# Mutating a minibinder against an archaeal DUF86 protein

Target, a DUF86 domain-containing protein from a Thermoprotei archaeon: MLKIFKDIQDALDELKAITRFSESDFLSNRTLRFSARFSVIQIVEAASDLGIAILEKDFSETAESYREVFTKLALKGVIKSETAEELEKMSSLRNMIIHRYWGVDDRKIYQRGRRICV

Starting binder, 91 residues: MPDEEIEAKEEFLALIEEDLAAIERGSDPPSAKIELVQMALRHIGRILRRLDEAGADGRRARRLRRRLREARRRARRLLRKARREERRARQ

This is the structural model for those sequences.
């Protein structure tokens, strides 16, 4: 449980640090792009794993789908509706990264990273 | 562990496998390759730990563990190669 919190915080810190580079520098640097992609995936995966554990432990529920976790957490009052909405957007971005949609736009990853509300 | 969670881990591993292939083919500096491969190793380890914590033991989970171990071996080989390349560059 404590390790999951650290994984999320580390990924958020990493994504924030990456967005301090200019967009041009980010787009031209494979290490920064890979790090940003992994950070997005880690945030979504870790937040989902944590949410599943909370639903099971504190509410005696199982999540029927991995992607429903954030909606249920908001309905239970564990997170704000706004936070759930942001996590849903990151989930969509994670799916784009994973499925390699043509024209995966690292610019969108950069822009989302700059807009993260911690 | 729900099937959807296993599927998500399979998808993440597929990305890691593709990224390792890109690192192997690429001309990144040795220090960059080391950093990228270490990042891949951390995520492989996290997925394996999550499977263990969840007690995932079905046929799909066993296949995923095997793929993760194979990816880890590949990453370790790439890391050793990148470290040798870095030593040569400093001579």
């Amino acid at each position: 449980m404590l390790k999951i919190f650290k994984d999320i915080q580390d990924a958020l810190d990493e994504l924030k640090a990456i967005t301090r580079f200019s967009e041009s520098d980010f787009l031209s640097n494979r290490t920064l792009r890979f790090s940003a992609r992994f950070s997005v995936i880690q945030i979504v995966e870790a937040a989902s794993d944590l949410g599943i554990a909370i639903l099971e432990k504190d509410f005696s529920e199982t999540a029927e789908s991995y992607r429903e976790v954030f909606t249920k957490l908001a309905l239970k009052g564990v997170i704000k509706s706004e936070t759930a909405e942001e996590l849903e957007k990151m989930s969509s971005l994670r799916n784009m990264i994973i499925h390699r949609y043509w024209g995966v736009d690292d610019r969108k990853i950069y822009q989302r990273g700059r807009r993260i509300c911690v | 562990m729900p099937d959807e969670e296993i599927e998500a881990k399979e998808e993440f591993l597929a990305l890691i496998e593709e990224d390792l292939a890109a690192i192997e083919r690429g001309s990144d500096p040795p220090s960059a390759k080391i950093e990228l491969v270490q990042m891949a190793l951390r995520h492989i380890g996290r997925i394996l730990r999550r499977l263990d914590e969840a007690g995932a033991d079905g046929r799909r989970a066993r296949r995923l563990r095997r793929r993760l171990r194979e990816a880890r071996r590949r990453a370790r080989r790439l890391l050793r190669k990148a470290r040798r390349e870095e030593r040569r560059a400093r001579q």

The target's site is mostly helical, with exposed hydrophobic residues (Phe34, Phe38, Tyr66, Ile98) among acidic (Asp7, Glu45, Asp49) and basic ones (Arg94, Arg100). The binder faces it with two helices, the first carrying positions such as 4 and 19, the second positions such as 36 and 50. Each round mutates the current lead, initially the starting binder.

All structures and outcomes here are computed, with each verdict resting on a model's scoring of the interface and none on an experiment.

## Round 1: Glu5Asn, Lys9Ala, Leu36Phe

Problem: Binder Glu5 lies near the like-charged target Asp49, Lys9 forms salt bridges with target Glu45 and Asp49, and Leu36 touches target Phe34. What happens when all three change?

Solution: Predicted affinity is far lower, and the binder cannot be placed reliably. Losing the lysine's charge may contribute, but no mutation is isolated.

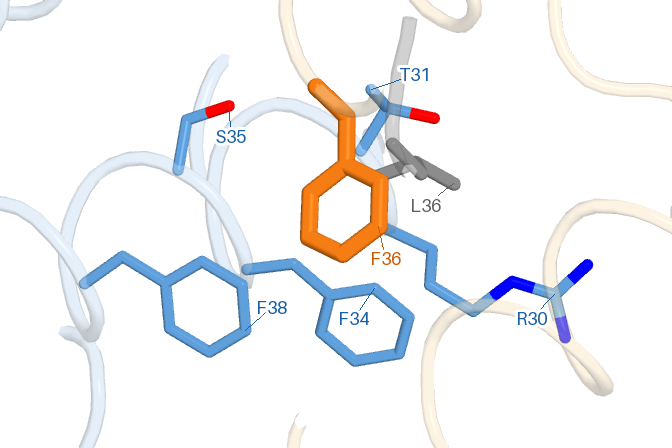
Leu36Phe near target Thr31, Phe34 and Phe38, with the old side chain gray, the new one orange and target residues blue. The close-ups each come from a single predicted structure, whose polar contacts are dashed; the text goes by what most predictions agree on, which may be fewer bonds.

## Round 2: Glu11Tyr

Problem: Binder Glu11 pairs with target Arg94 and rests against Ile98. Can tyrosine take its place?

Solution: The variant badly underperforms in silico, with no dependable pose. The site probably favors a carboxylate beside Arg94.

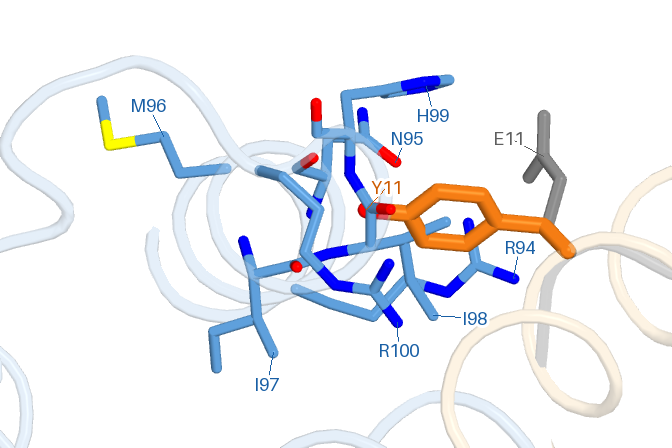
Glu11Tyr, overlaid on the earlier pose, near target Arg94 and Ile98.

## Round 3: Leu15Glu

Problem: Binder Leu15 lies against target Ile98 and Arg100. How does an acid fare here?

Solution: It is far inferior by the score, and its placement is uncertain. Partly burying a charge likely costs more than Arg100 could repay.

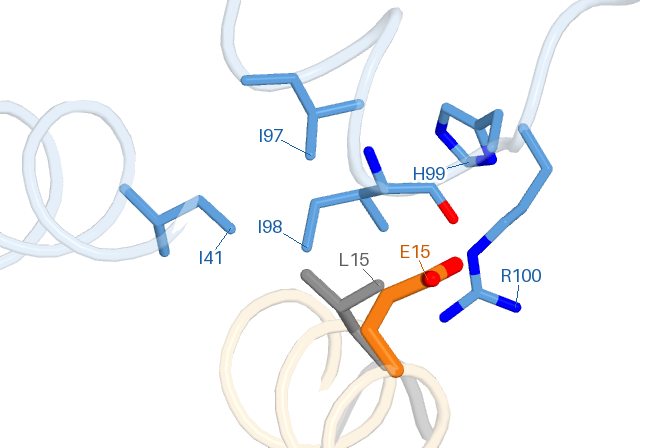
Leu15Glu, overlaid on the earlier pose, near target Ile98 and Arg100.

## Round 4: Glu4Phe

Problem: Binder Glu4 touches target Ser65 and hydrogen-bonds to the Tyr66 backbone. What does an aromatic ring do?

Solution: Predicted affinity is much higher, and this becomes the current lead. Phe4 nestles among target Ile52, Ala63, Glu64, Ser65, Tyr66 and Val69, while binder Pro2 and Glu5 also reach Ile52. Covering this partly hydrophobic patch probably outweighs the lost hydrogen bond.

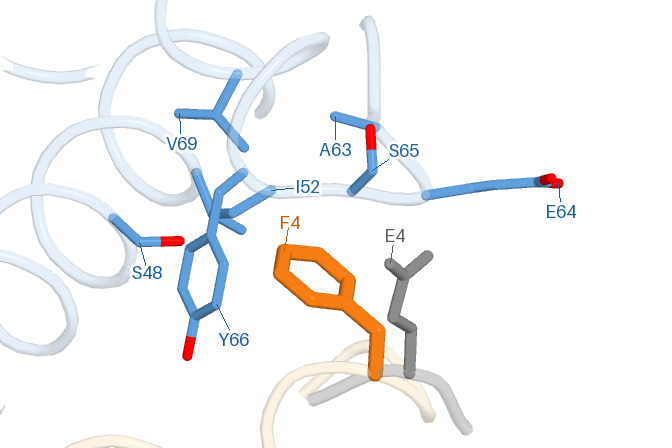
Glu4Phe among target Ile52, Tyr66 and Val69.

## Round 5: His43Ala

Problem: Binder His43 sits against target Phe38 and Gln42. What follows from trimming it?

Solution: The result is far inferior by the score. Alanine only grazes Gln42, suggesting that the ring fills useful space beside Phe38.

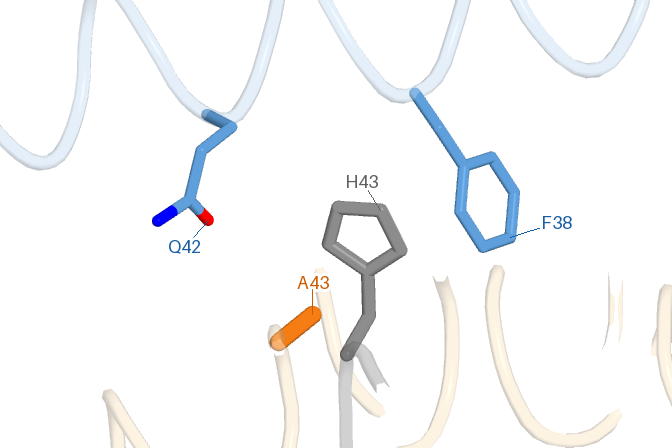
His43Ala beside target Phe38 and Gln42.

## Round 6: Glu5Gln, Ala8Asn, Asp19Asn

Problem: Binder Glu5 contacts target Asp49 and Ile52, the Ala8 backbone hydrogen-bonds to target Arg94, and Asp19 touches target Phe34. How do three amides compare?

Solution: Predicted affinity is about level, so the current lead stays. Gln5 hydrogen-bonds to target Ser48 and Asp49, Asn8 to Tyr66, and Asn19 reaches Phe38. Lost packing at binder Leu15, Ile16 and Met39 may offset these gains.

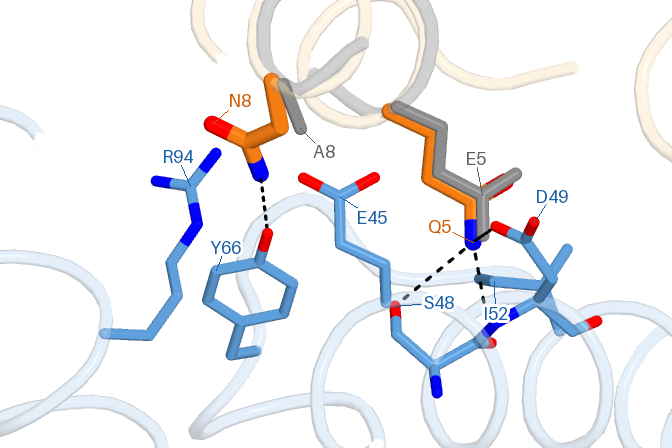
Glu5Gln and Ala8Asn near target Ser48, Asp49 and Tyr66.

## Round 7: Glu11Ile, Phe12Thr, Asp19Val

Problem: Binder Glu11 pairs with target Arg94, Phe12 covers target Phe38, Ile41 and Glu45, and Asp19 meets target Phe34. Do branched side chains suit these positions?

Solution: The trio underperforms heavily in silico. Ile11 loses the salt bridge, and Thr12 trades hydrophobic packing for hydrogen bonds to target Glu45 and Arg94. Either could outweigh Val19's broader contacts.

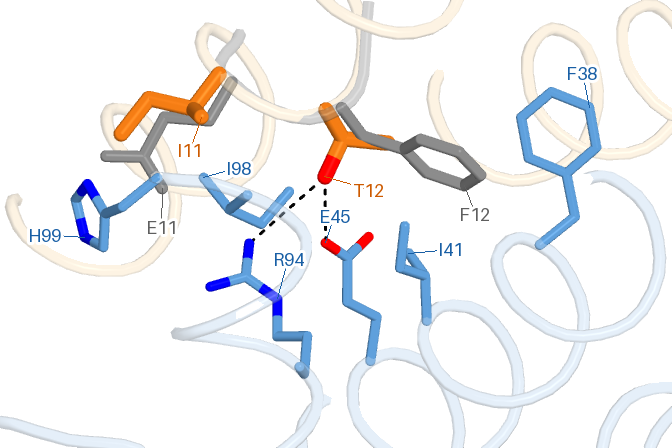
Phe12Thr and Glu11Ile near target Phe38, Glu45 and Arg94.

## Round 8: Phe4Met, Phe12Met, Asp19Lys

Problem: Binder Phe4 occupies the target's Tyr66 patch, Phe12 covers target Phe38, and Asp19 adjoins target Phe34. What do flexible chains offer?

Solution: Predicted affinity is much lower. Met4 misses target Ile52, Ala63 and Val69, Met12 retains Phe38 and Ile41, and Lys19 adds Phe38. Poorer coverage at position 4 is one plausible cause.

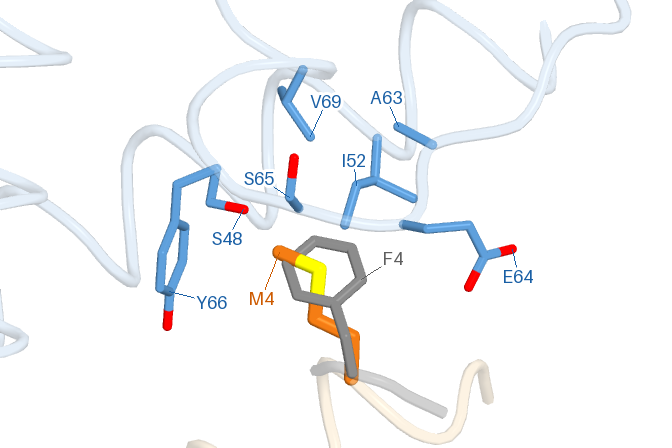
Phe4Met near target Ile52, Tyr66 and Val69.

## Round 9: Phe12Tyr, Arg50Met, Glu53Ile

Problem: Binder Phe12 lies on target Phe38, Arg50 pairs with target Asp49, and Glu53 brushes target Lys3 and Ile4. What does this combination do?

Solution: It scores as far inferior. Tyr12 keeps the same partners and Ile53 meets target Ile4, but Met50 cannot form the salt bridge. That loss or the added hydroxyl could be responsible.

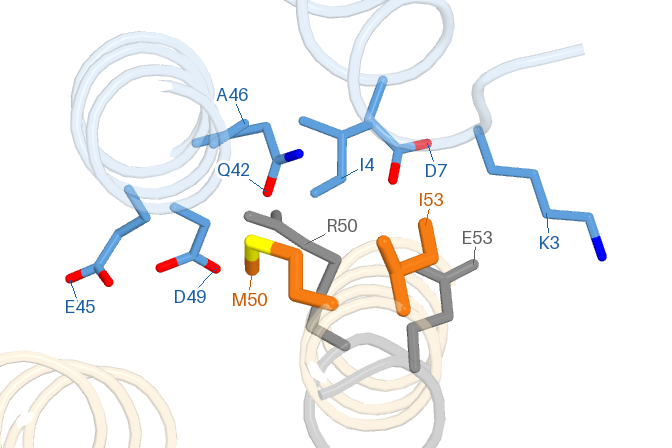
Arg50Met and Glu53Ile near target Ile4, Ala46 and Asp49.

## Round 10: Glu53Asp

Problem: Binder Glu53 just reaches target Lys3 and Ile4. Does its length matter?

Solution: The score is essentially unchanged, and the current lead remains. Asp53 has no consistent partner, so this position seems peripheral.

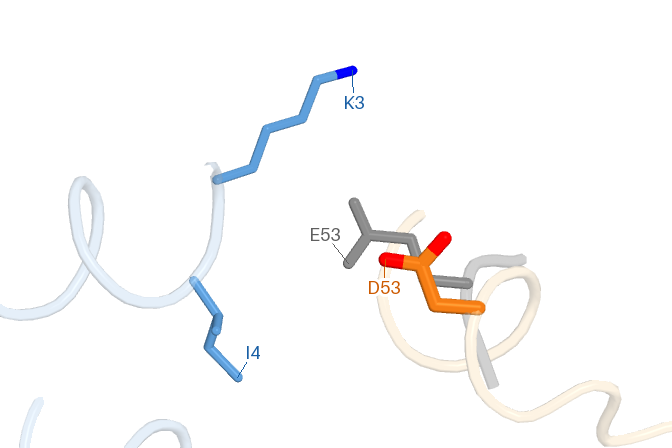
Glu53Asp near target Lys3 and Ile4.

## Round 11: Phe4Ser, Leu15Phe, Ala32Asn

Problem: Binder Phe4 fills the target's Tyr66 patch, Leu15 touches target Ile98, and Ala32 skims target Thr31. What if the bulk is redistributed?

Solution: In silico, the variant underperforms by a wide margin. Phe15 spreads from target Phe38 to Arg100 and Asn32 changes little, but Ser4 nearly vacates its patch, the likeliest cost.

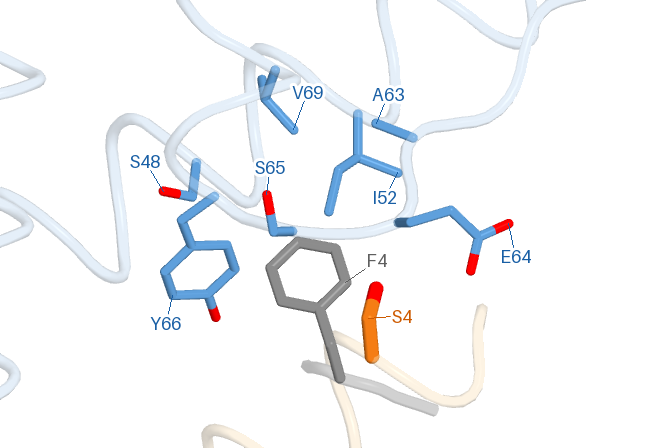
Phe4Ser near target Ala63, Glu64 and Tyr66.

## Round 12: Phe4Trp, Ala8Leu, Arg50Thr

Problem: Binder Phe4 sits by target Tyr66, Ala8 bonds to target Arg94 through its backbone, and Arg50 pairs with target Asp49. How do two larger residues and a smaller one fare?

Solution: Predicted affinity is lower. Trp4 keeps the ring's contacts and Leu8 packs against target Tyr66 and Arg94, while Thr50 loses the salt bridge. That loss may matter, though tryptophan's own effect is unresolved.

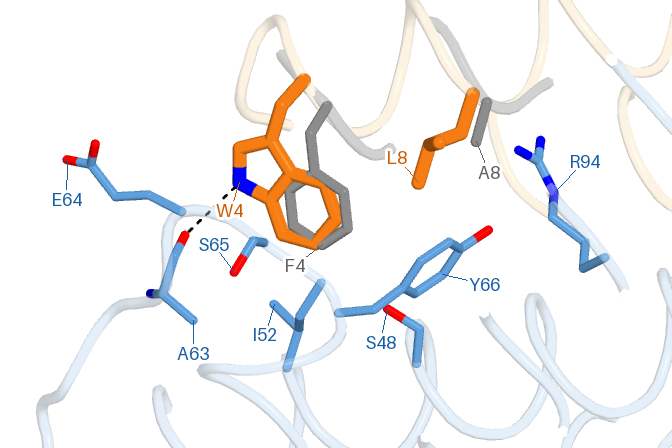
Phe4Trp and Ala8Leu near target Ile52, Tyr66 and Arg94.

## Round 13: Ile16Val

Problem: Binder Ile16 leans on target Phe38. What is one carbon worth?

Solution: Valine is far inferior by the score. It still touches Phe38, and although binder Glu5 and Arg50 lose some contacts, these shifts do not clearly explain so large a drop.

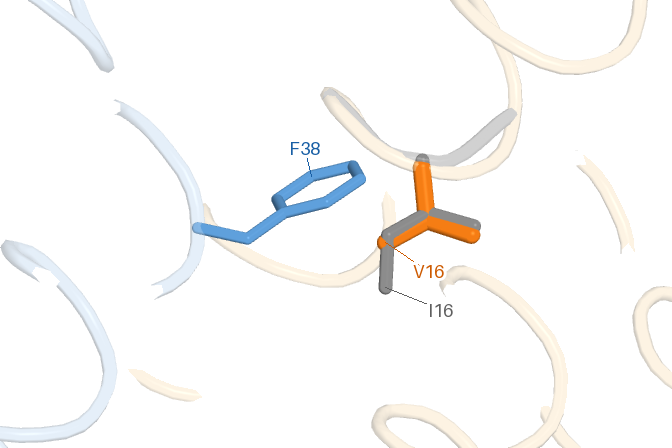
Ile16Val beside target Phe38.

## Round 14: Phe4Asp

Problem: Binder Phe4 contacts target Ile52, Val69 and the Ala63 to Tyr66 stretch. How does a short acid compare?

Solution: Predicted affinity is far lower. Asp4 hydrogen-bonds around target Ser65 and pairs with Arg67, but leaves Ile52 and Val69. As with glutamate, polar bonds apparently cannot replace the ring's packing.

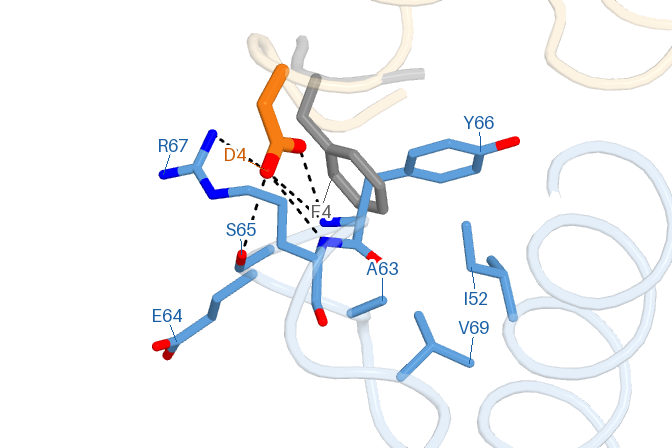
Phe4Asp near target Ser65, Tyr66 and Arg67.

## Round 15: Lys9Glu, Ile23Gln, Asp28Ala

Problem: Binder Lys9 pairs with target Asp49, while Ile23 and the loop residue Asp28 graze target Arg30. What comes of changing them together?

Solution: The design severely underperforms in silico and yields no trustworthy pose. Repulsion between Glu9 and target Glu45 and Asp49 is plausible, but untested alone.

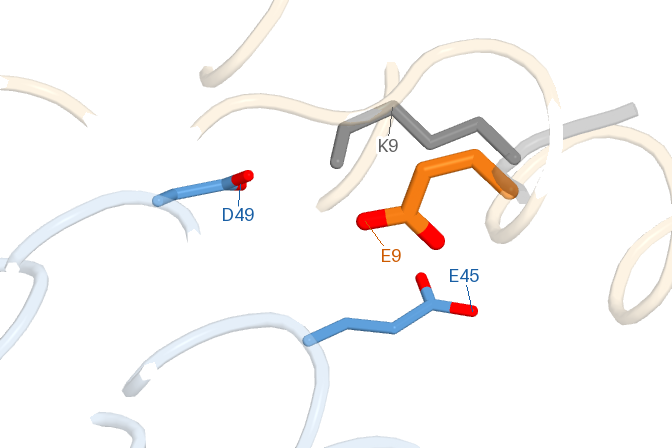
Lys9Glu, overlaid on the earlier pose, near target Glu45 and Asp49.

## Round 16: Ala8Asn

Problem: The backbone of binder Ala8 hydrogen-bonds to target Arg94. What does asparagine do by itself?

Solution: The score hardly moves, leaving the current lead in place. Asn8 adds packing and a hydrogen bond to target Tyr66, perhaps only repaying the cost of shedding water.

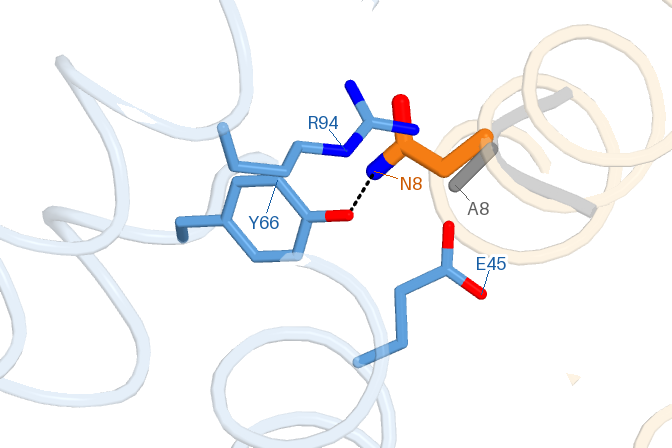
Ala8Asn between target Tyr66 and Arg94.

## Round 17: Glu5Gln, Asp19Asn, Arg46Phe

Problem: Binder Glu5 adjoins target Asp49, Asp19 touches target Phe34, and Arg46 brushes target Asp7, Asp10 and Gln42. What happens without these charges?

Solution: This variant outperforms in silico and becomes the current lead. Gln5 replaces repulsion with hydrogen bonds to target Ser48 and Asp49, and Asn19 stays on Phe34. Phe46 packs against target Asp7, Gln42, Glu45 and Ala46. Since both amides appeared in the neutral round 6, Phe46 is a likely contributor, though it is not isolated.

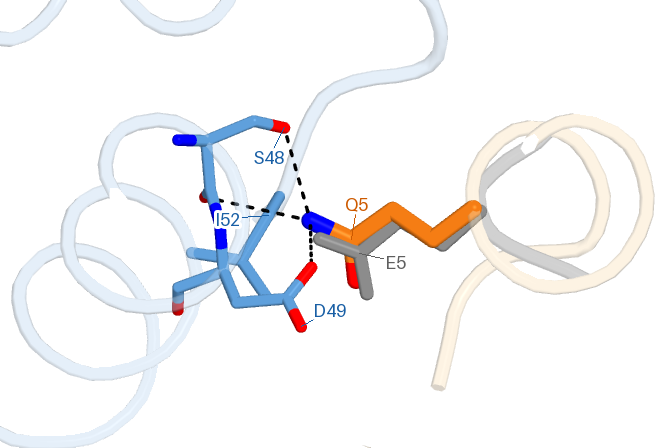
Glu5Gln near target Ser48, Asp49 and Ile52.

## Round 18: Glu11Phe, Leu36Ser, Phe46Leu

Problem: Binder Glu11 pairs with target Arg94, Leu36 covers target Thr31 and Phe34, and Phe46 lies by target Gln42. How does this set perform?

Solution: It is much inferior by the score. Phe11 meets target Ile98 and His99 without the salt bridge, Ser36 hydrogen-bonds to Thr31 but leaves Phe34, and Leu46 makes only glancing contact. Each could contribute.

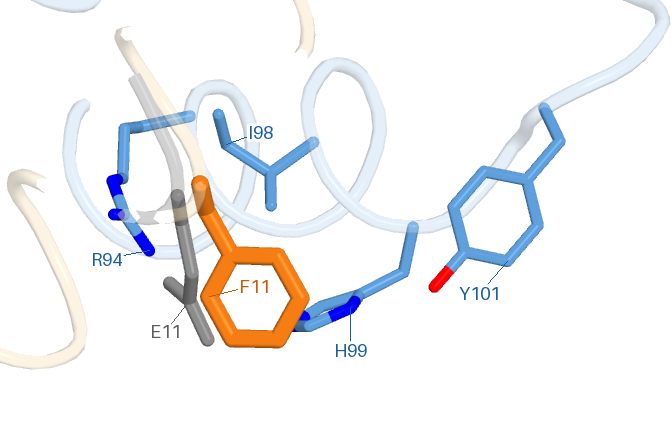
Glu11Phe near target Arg94, Ile98 and His99.

## Round 19: Gln5Glu, Glu18Gln, Phe46Arg

Problem: Binder Gln5 bonds to target Ser48 and Asp49, Glu18 pairs with target Arg100, and Phe46 packs by target Gln42. What if the charges are rearranged?

Solution: Predicted affinity is lower. Glu5 again faces a like charge, Gln18 holds Arg100 by only a hydrogen bond, and Arg46 trades broad packing for a salt bridge to target Asp7. The cost may be shared.

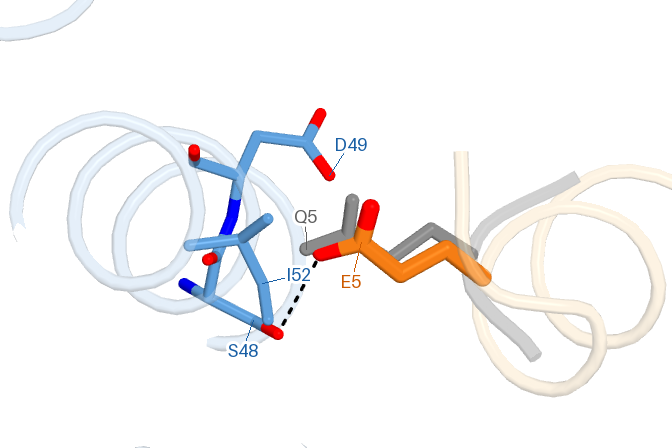
Gln5Glu near target Ser48, Asp49 and Ile52.

## The final design

The best design comes from round 17 and carries Glu4Phe, Glu5Gln, Asp19Asn and Arg46Phe. It is far superior to the start by the score, with a confidently predicted interface.

Final sequence: MPDFQIEAKEEFLALIEENLAAIERGSDPPSAKIELVQMALRHIGFILRRLDEAGADGRRARRLRRRLREARRRARRLLRKARREERRARQ

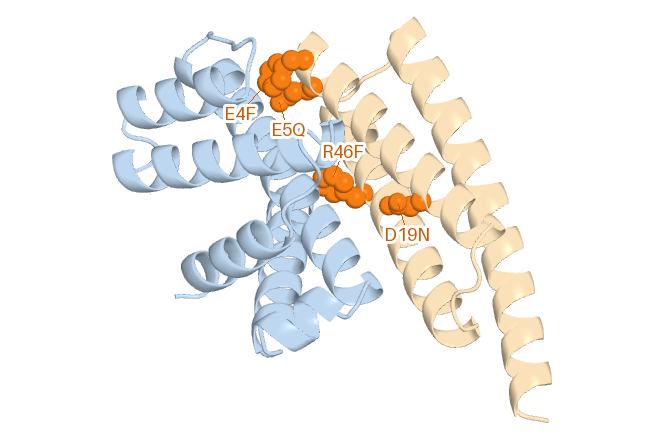
The final complex, with the target pale blue, the binder pale orange and the mutated side chains as orange spheres.

## What this target wants

The predictions most clearly favor phenylalanine at binder position 4, against target Ile52, Tyr66 and Val69. They also favor keeping Glu11 beside target Arg94, and Leu15, Ile16 and His43 around target Phe38.

Combined mutations give weaker support for the binder's aromatic Phe12 and Phe46, hydrophobic Leu36, neutral Gln5, and basic Lys9 and Arg50 facing the target's acids. Binder positions 8 and 53 tolerate the modest changes tested alone.

The predictions disfavor acids at binder positions 4 and 15, loss of the acid at 11, shorter side chains at 16 and 43, and probably an acid at 9. Extra hydrogen bonds alone do not reliably raise predicted affinity.